# Reshaping a minibinder for phytanoyl-CoA dioxygenase

The target is phytanoyl-CoA dioxygenase from Aspergillus oryzae.

Target sequence: MCYLYIGVVTSPKRKRLTESSKPWPHQDQDPESPGFRCLQGLVNLNPGGPDDGGLIVCKGGHKFSEQFHREMADEPRIPAWTKEWFGFTENGMKWLKDHGLEWEKVCVEPGDLIVWDSRTPHYNVPPTGKNDRLAVYTCYMPVADASQEDLIKKKEAFEKRLGTTHWPNAQHVAPTNIAMRDGAPCPKAREVPVEEPVLGERAFRLTGIPYIKQEA

Starting binder: DETFVVAGSVVVENKDGNVLFVDLIIEEKDGRITITATVYYDVGDDIEEKTTTVSVPSGDDNPILPILLLI

Predicted complex (target, then binder):
Amino acid sequence: MCYLYIGVVTSPKRKRLTESSKPWPHQDQDPESPGFRCLQGLVNLNPGGPDDGGLIVCKGGHKFSEQFHREMADEPRIPAWTKEWFGFTENGMKWLKDHGLEWEKVCVEPGDLIVWDSRTPHYNVPPTGKNDRLAVYTCYMPVADASQEDLIKKKEAFEKRLGTTHWPNAQHVAPTNIAMRDGAPCPKAREVPVEEPVLGERAFRLTGIPYIKQEA
Amino acid sequence: DETFVVAGSVVVENKDGNVLFVDLIIEEKDGRITITATVYYDVGDDIEEKTTTVSVPSGDDNPILPILLLI
């Protein structure tokens, strides 16, 4: 059972021309926070071959993050909705290429777990084959690195069944609403889980709630 | 032991752009995580659904090792 049941991040973006979508390379870590912060990942549910949609990564790019942001400090920043996101410009992409870094489509089978350092440059390629992309994104952060304030915010979002982004310690985007069909709420959609989550002890610890200090 | 705080979301993408939403049931039992996803599609006069189930190990096998393999 999911510890933080996030609402559907669906293909509303798919109504744009996804086959012609421009790559949006980024990293999901604040350039001013060097070093390891968290592991991003996904559990893949459908086959994801070379022609299917999926993750494309700049292999090994996390190792160059500090050097990149030091040397490219004067490059204009792409506007971001959060500090934990950085978009790569064309000059930034050239920098990565000039340093010998290569991009790799990550091919997966159902049940595969992909994980990457949040400093890794990456983006998704749209599906061009017959297989839908279906993945559960996960993000892992050591509890010791989470502030008490963030753990409390995470507990509140969990208790209210609010959706968040994939960051364990921050709410960047809340999935807002019941799915819409023809301008009206879809009759089958819900704002609450279909079944209330039943969390075992281990899964509940992943919420971070047990690590919120009680007033001692 | 290393303890992690986790967040998650579900992403569904297809060529037709007709996905309405997905229901996700994640269960941990006997050292395995079972994920059941039901995707709902707008097919005009009706809503179709498709269900996918996968089962993965959950024990102390953490994601750190697979990262080393991907790097």

Every structure and binding outcome here is predicted by computation, not measured.

## The binder's loops and first strand

Binder Y41 hydrogen-bonds to target D132, and the backbone of binder G44, in a loop, hydrogen-bonds to target R181. What does Y41A/G44E do?

Prediction: Computed binding goes down, and the starting design stays. The variant has no reliable pose. Alanine cannot make tyrosine's side-chain hydrogen bond, and the loop may need glycine's flexibility, so either swap could be responsible.

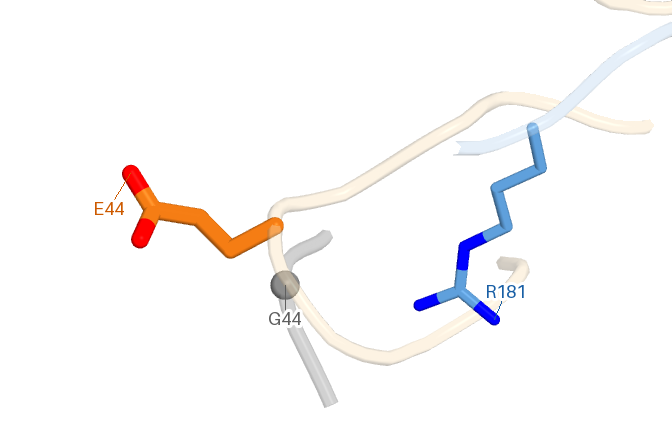
G44E near target R181, overlaid on the earlier design's pose, with the old residue gray, the new one orange and the target blue. Dashes in these pictures mark polar contacts in a single prediction; the text counts only contacts that most of the models share.

Binder T3, just before the first strand, rests on target V143 and Y211 and shares a backbone hydrogen bond with V143. Binder I25, in the second strand, has no steady target contact. How does T3E/I25K fare?

Prediction: Computed binding goes up, making this the best design so far. Binder E3 keeps threonine's contacts and adds a hydrogen bond to target Y211, while binder K25 meets target Y3. Glutamate's longer reach toward the tyrosine hydroxyl may help, though the swaps are not tested separately.

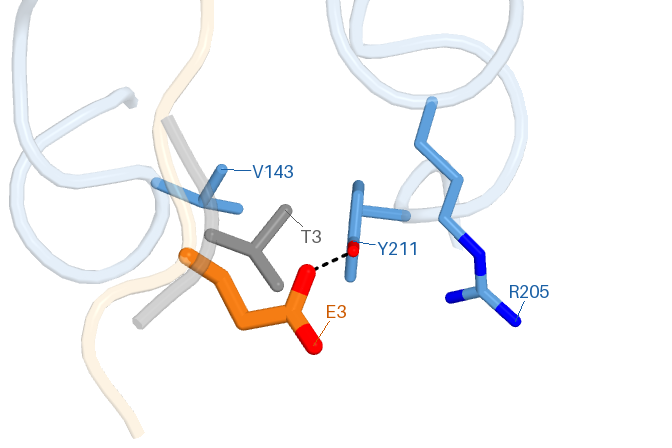
T3E with target V143, R205 and Y211.

Binder V5 pairs its backbone with target M141 and contacts M141, K154, P168 and G208. Binder E13 pairs with target R133, forms a salt bridge to it and touches P127. Binder I26 pairs with and leans on target L4. What follows from V5I/E13D/I26K?

Prediction: Up goes computed binding, and all three swaps carry forward. Binder I5 keeps the backbone bond and now lies against target V143, P168 and L206. Binder D13 loses the salt bridge, and binder K26 only grazes target E195 and V198. Given those losses, a fuller hydrophobic fit at position 5 is a plausible source of the gain.

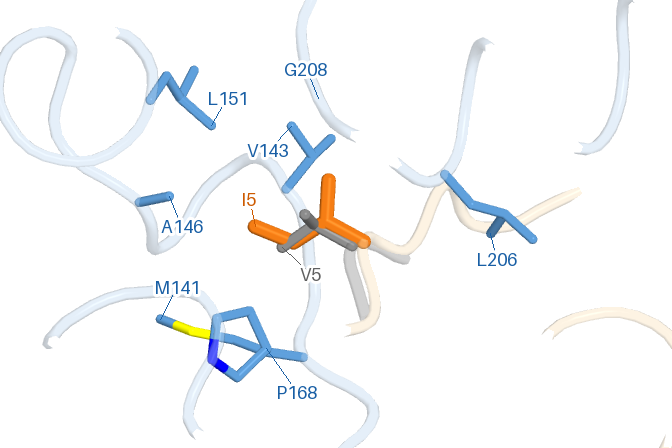
V5I among target M141, V143, P168 and L206.

## Along the paired strand

Binder A7 hydrogen-bonds through its backbone to target T138 and C139, with H166 and P168 alongside. Binder V22 just brushes target V8 and L134. What comes of A7L/V22H?

Prediction: Computed binding goes down sharply, and both swaps are dropped. No dependable pose emerges. Leucine may be too bulky for the space alanine occupies, although the polar histidine could also disturb the binder's second strand.

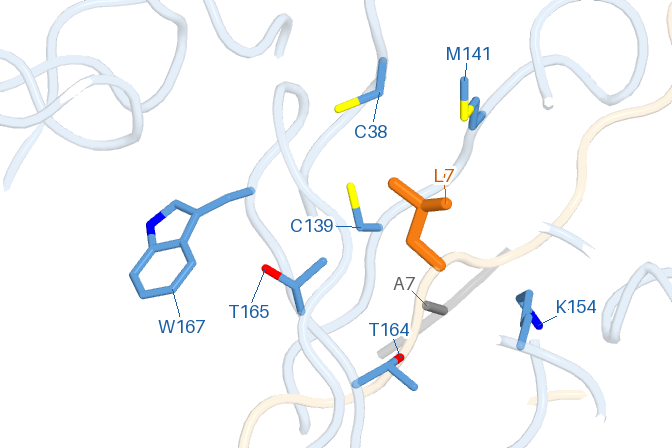
A7L near target C139, K154, T164 and W167.

Binder V6 sits on target Y140 and L206, with backbone hydrogen bonds to K154 and L206. Binder V10 lightly touches the target around V8 and V136, and binder D13 contacts target P127 and pairs with R133. How does the more hydrophobic V6I/V10F/D13L compare?

Prediction: Computed binding stays about level, so the best design so far stands. Binder I6 adds target T138, binder F10 reaches target L45, L134 and V136, and binder L13 lies along target R133. Losses elsewhere, including binder L20 against target R181, may offset the extra packing.

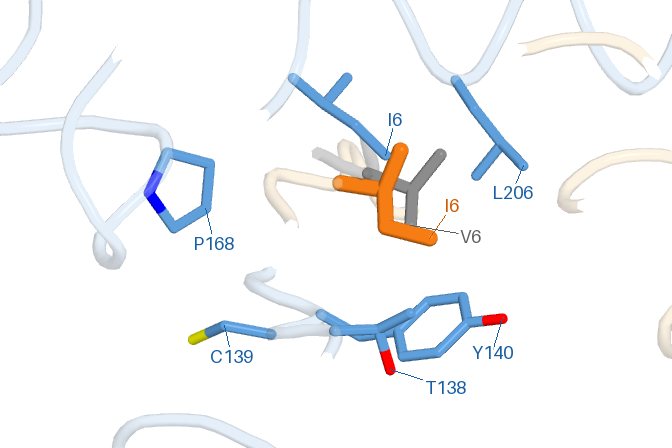
V6I with target T138, Y140 and L206.

Binder A7 still lies by target H166 and P168, its backbone bonded to T138 and C139. Binder P66, in the helix, rests on target L206. What about A7S/P66D?

Prediction: Computed binding goes up by a large margin, and this becomes the best design so far. Binder S7 keeps only target C139 and P168, but binder D66 forms a salt bridge with target R202, and binder G8 gains backbone pairing with target Y5. Serine is small enough for a tight site, and aspartate complements the arginine. Either swap, or both, may account for the gain.

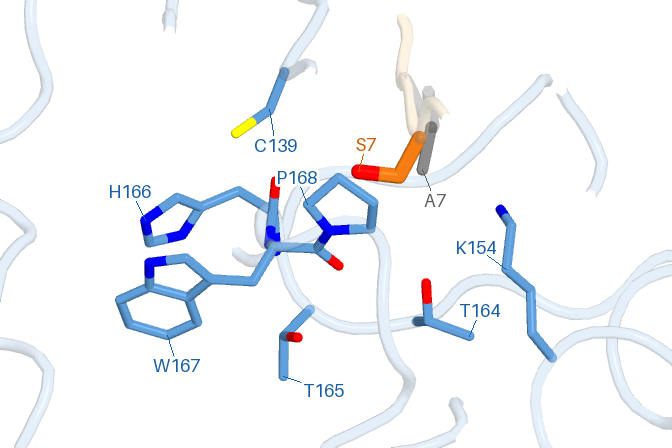
A7S with target C139, T164, H166 and P168.

Binder V6 covers target Y140 and L206, and binder D13 touches target P127 while pairing with R133. What happens when V6A/D13E shortens one side chain and lengthens the other?

Prediction: There is little change in computed binding, and neither swap is kept. Binder A6 retains valine's partners, and binder E13 restores the salt bridge to target R133. Since aspartate, glutamate and leucine are all tolerated at position 13, its backbone bond probably matters more than its charge.

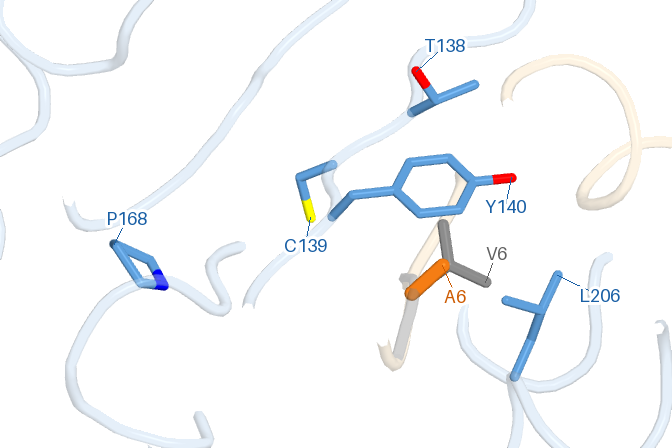
V6A beside target Y140 and L206.

Binder S9 pairs its backbone with target Y137. Binder V11 pairs with target A135 and rests its side chain on Y137. Where does S9D/V11G lead?

Prediction: Computed binding holds roughly steady, leaving the best design so far in place. Both backbone pairings survive. Binder G11 gives up the packing on target Y137, while binder D9 gains a hydrogen bond to target H166. These changes may cancel, or the backbone may do most of the work here.

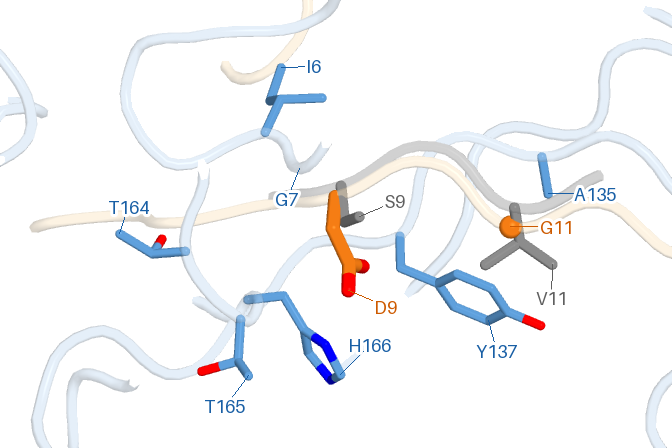
S9D/V11G with target A135, Y137 and H166.

Binder V6 faces target Y140 and L206, while binder G59, in the loop before the helix, skims target R202. What is the effect of V6E/G59E?

Prediction: Computed binding goes far down, and the variant is set aside without a trustworthy pose. Position 6 accepts valine, isoleucine and alanine, so burying a charge against these hydrophobic neighbours is a likely cost. Losing the loop glycine may also contribute.

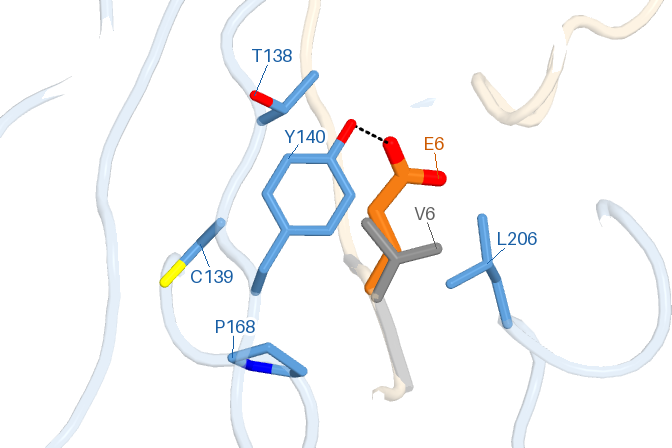
V6E near target T138, Y140 and L206.

## Hydrophobic contacts of the sheet and helix

Binder I5 nestles among target M141, V143, P168 and L206. On the binder's helix, L68 meets target V43 and V136, and L70 meets target L199 and A203. How does I5A/L68I/L70I turn out?

Prediction: A steep drop in computed binding rules these swaps out, and the binder's placement becomes uncertain. Alanine probably leaves a gap at position 5. Isoleucine, branched close to the backbone, may also fit the helix and its contacts less well than leucine.

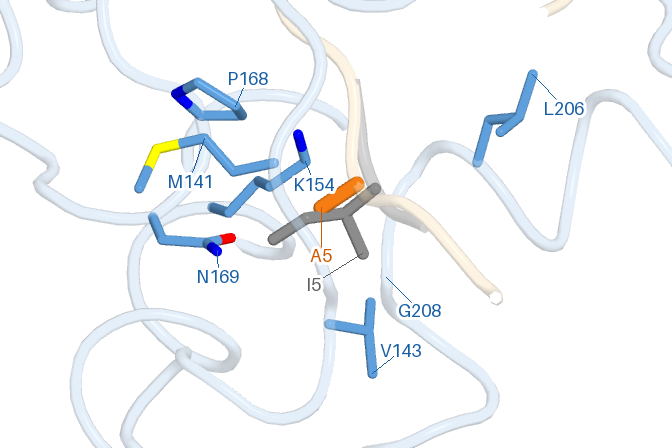
I5A near target M141, V143, P168 and L206.

Binder I5 occupies that same hydrophobic patch, binder V22 grazes target L134, and binder Y40 lies against target K188. What does I5V/V22T/Y40N bring?

Prediction: Computed binding goes down heavily, with no convincing pose, and nothing is kept. Earlier designs dock with valine at position 5, so that swap alone seems an unlikely explanation. The more polar threonine and asparagine may weaken the binder's sheet, and asparagine lacks the ring that rested on target K188.

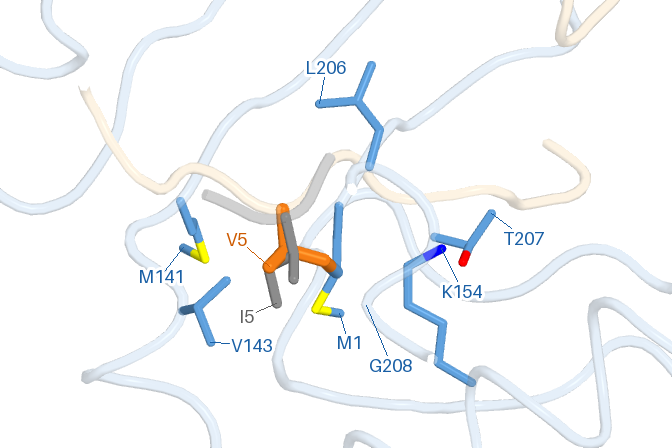
I5V near target M141, V143 and L206.

Binder I5 again starts against target M141, V143, P168 and L206, and binder L65, in the helix, contacts target V43 and L113. What of I5V/L65R?

Prediction: Computed binding goes down a long way, so the best design so far remains. Binder V5 keeps its backbone bond but packs only against target M141 and G208. Binder R65 loses leucine's contacts and sits near the positive target R202. Reduced packing and charge repulsion probably both count against it.

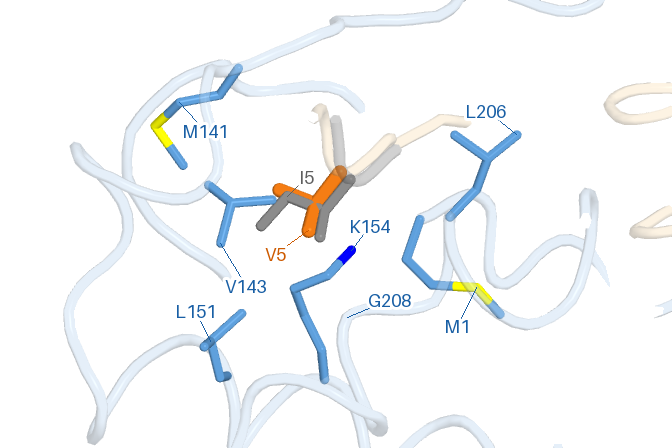
I5V with target M141, V143, L206 and G208.

## Turns, strands and the start of the helix

Binder G17, in the turn after the first strand, brushes target P12 and R14. Binder L24 has only slight contact with target V136 and V194. Does G17Q/L24I make a difference?

Prediction: Computed binding goes down, and both swaps are discarded. Binder Q17 gains a backbone hydrogen bond with target K13, and binder I24 remains marginal, while binder L65 loses target V43. The contacts give no clear explanation, though the turn may prefer glycine.

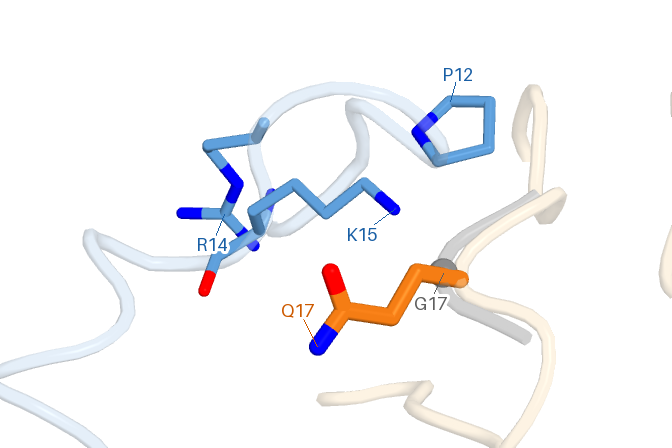
G17Q with target P12, R14 and K15.

Binder N14 touches target D132, and binder A37 skims target L45 and L134. Binder I64, in the helix, packs against target L39, L113, V115 and Y140, with a backbone hydrogen bond to Y140. How does N14K/A37F/I64V do?

Prediction: The variant is left behind, as computed binding goes down markedly. Binder K14 forms a salt bridge with target D132, and binder F37 presses on target L45 and L134. Binder V64, however, reaches only target G111 and L113. The helix appears to lose an anchor, through the shorter side chain or a shift caused by the bulky phenylalanine.

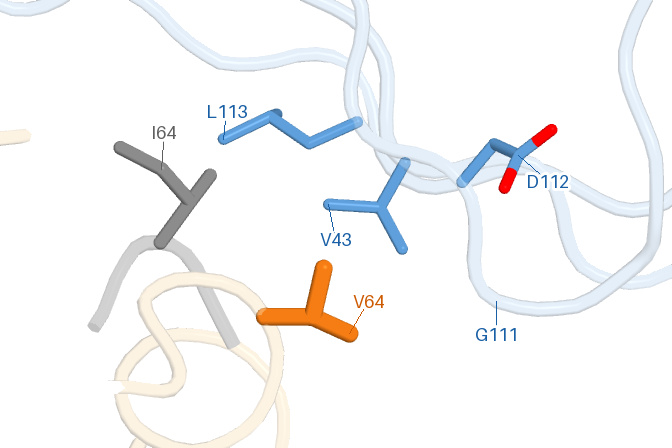
I64V with target V43, G111 and L113, the earlier binder overlaid on the variant's pose.

Binder F4 spreads over target Y140, M141 and P142. Binder E49 forms a salt bridge with target K188, and the backbone of binder P63 hydrogen-bonds to target Y140. What results from F4L/E49Q/P63D?

Prediction: Computed binding goes down substantially, and no swap survives. Binder L4 retains only target Y140, and the neutral binder Q49 has no steady partner, though binder D63 keeps the backbone bond. Losing both aromatic coverage and a charge pair plausibly explains the drop.

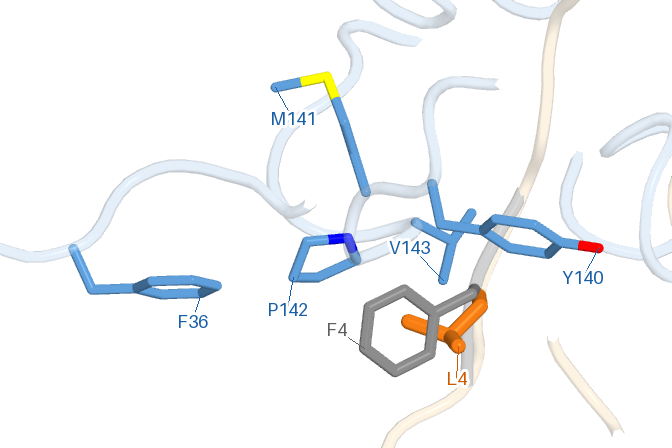
F4L with target Y140, M141 and P142.

The backbone of binder D16 hydrogen-bonds to target R14, while binder G59 only skims target R202. What does D16P/G59A do to these loops?

Prediction: Computed binding goes well down, and the best design so far is unchanged. Binder P16 has no lasting target contact, and neighbouring binder K15 loses target T128, suggesting that proline reshapes the turn. Binder A59 still just grazes target R202, but a need for glycine there cannot be excluded.

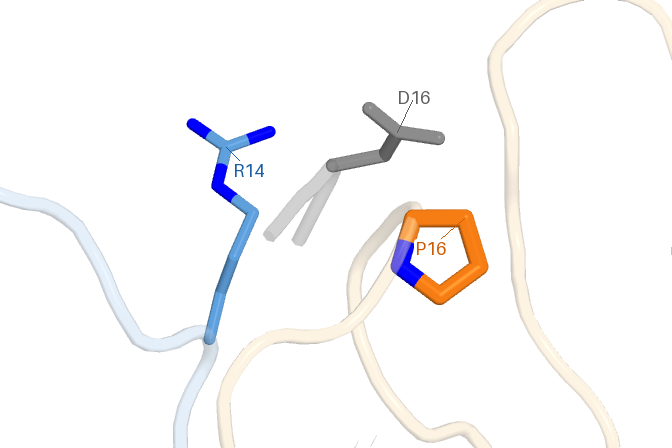
D16P beside target R14.

Binder S7 pairs its backbone with target C139 and touches P168. Binder Y41 lies against target D132 and hydrogen-bonds to it. How does S7P/Y41Q compare?

Prediction: Computed binding goes down steeply, no pose can be trusted, and the swaps are rejected. Proline has no backbone NH to donate and probably disrupts strand pairing. Both variants lacking binder Y41 lose a reliable pose, so the tyrosine may matter too.

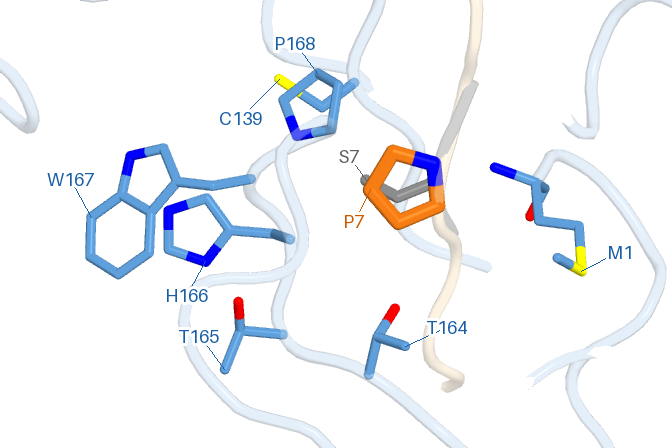
S7P near target C139, H166 and P168.

## What this target wants from a binder

The best design overall carries T3E/V5I/A7S/E13D/I25K/I26K/P66D. Its computed binding is far above that of the start, and its interface is predicted with confidence.

Final binder: DEEFIVSGSVVVDNKDGNVLFVDLKKEEKDGRITITATVYYDVGDDIEEKTTTVSVPSGDDNPILDILLLI

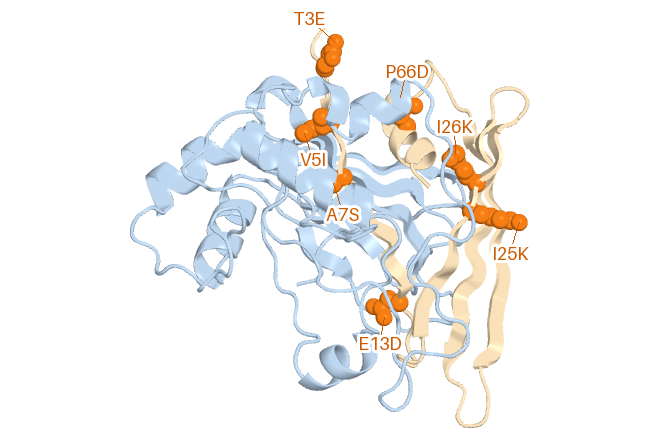
The whole final complex, with the target pale blue, the binder pale orange and the side chains that differ from the start as orange spheres.

The predictions favor a binder whose first strand pairs with the target's backbone from R133 to V143. Along it, they favor an aromatic residue at binder position 4, isoleucine at 5, a small or medium hydrophobic residue at 6, and a small residue such as serine at 7. Positions 9, 11 and 13 appear more forgiving while their backbone bonds persist.

On the binder's helix, the predictions favor hydrophobic I64, L65, L68 and L70, facing target residues that include L39, V43, L113, V136 and L199. Around these, the favored polar pairs are binder E3 with target Y211, binder D66 with target R202, binder E49 with target K188, and binder Y41 with target D132.

Because swaps come in groups, individual roles remain inferences. With that caution, the predictions argue against bulk or proline at binder position 7, a charge at 6, a positive residue at 65, proline at 16, smaller side chains at 4, 5, 40, 41 and 64, and replacing the loop glycines at 17, 44 and 59.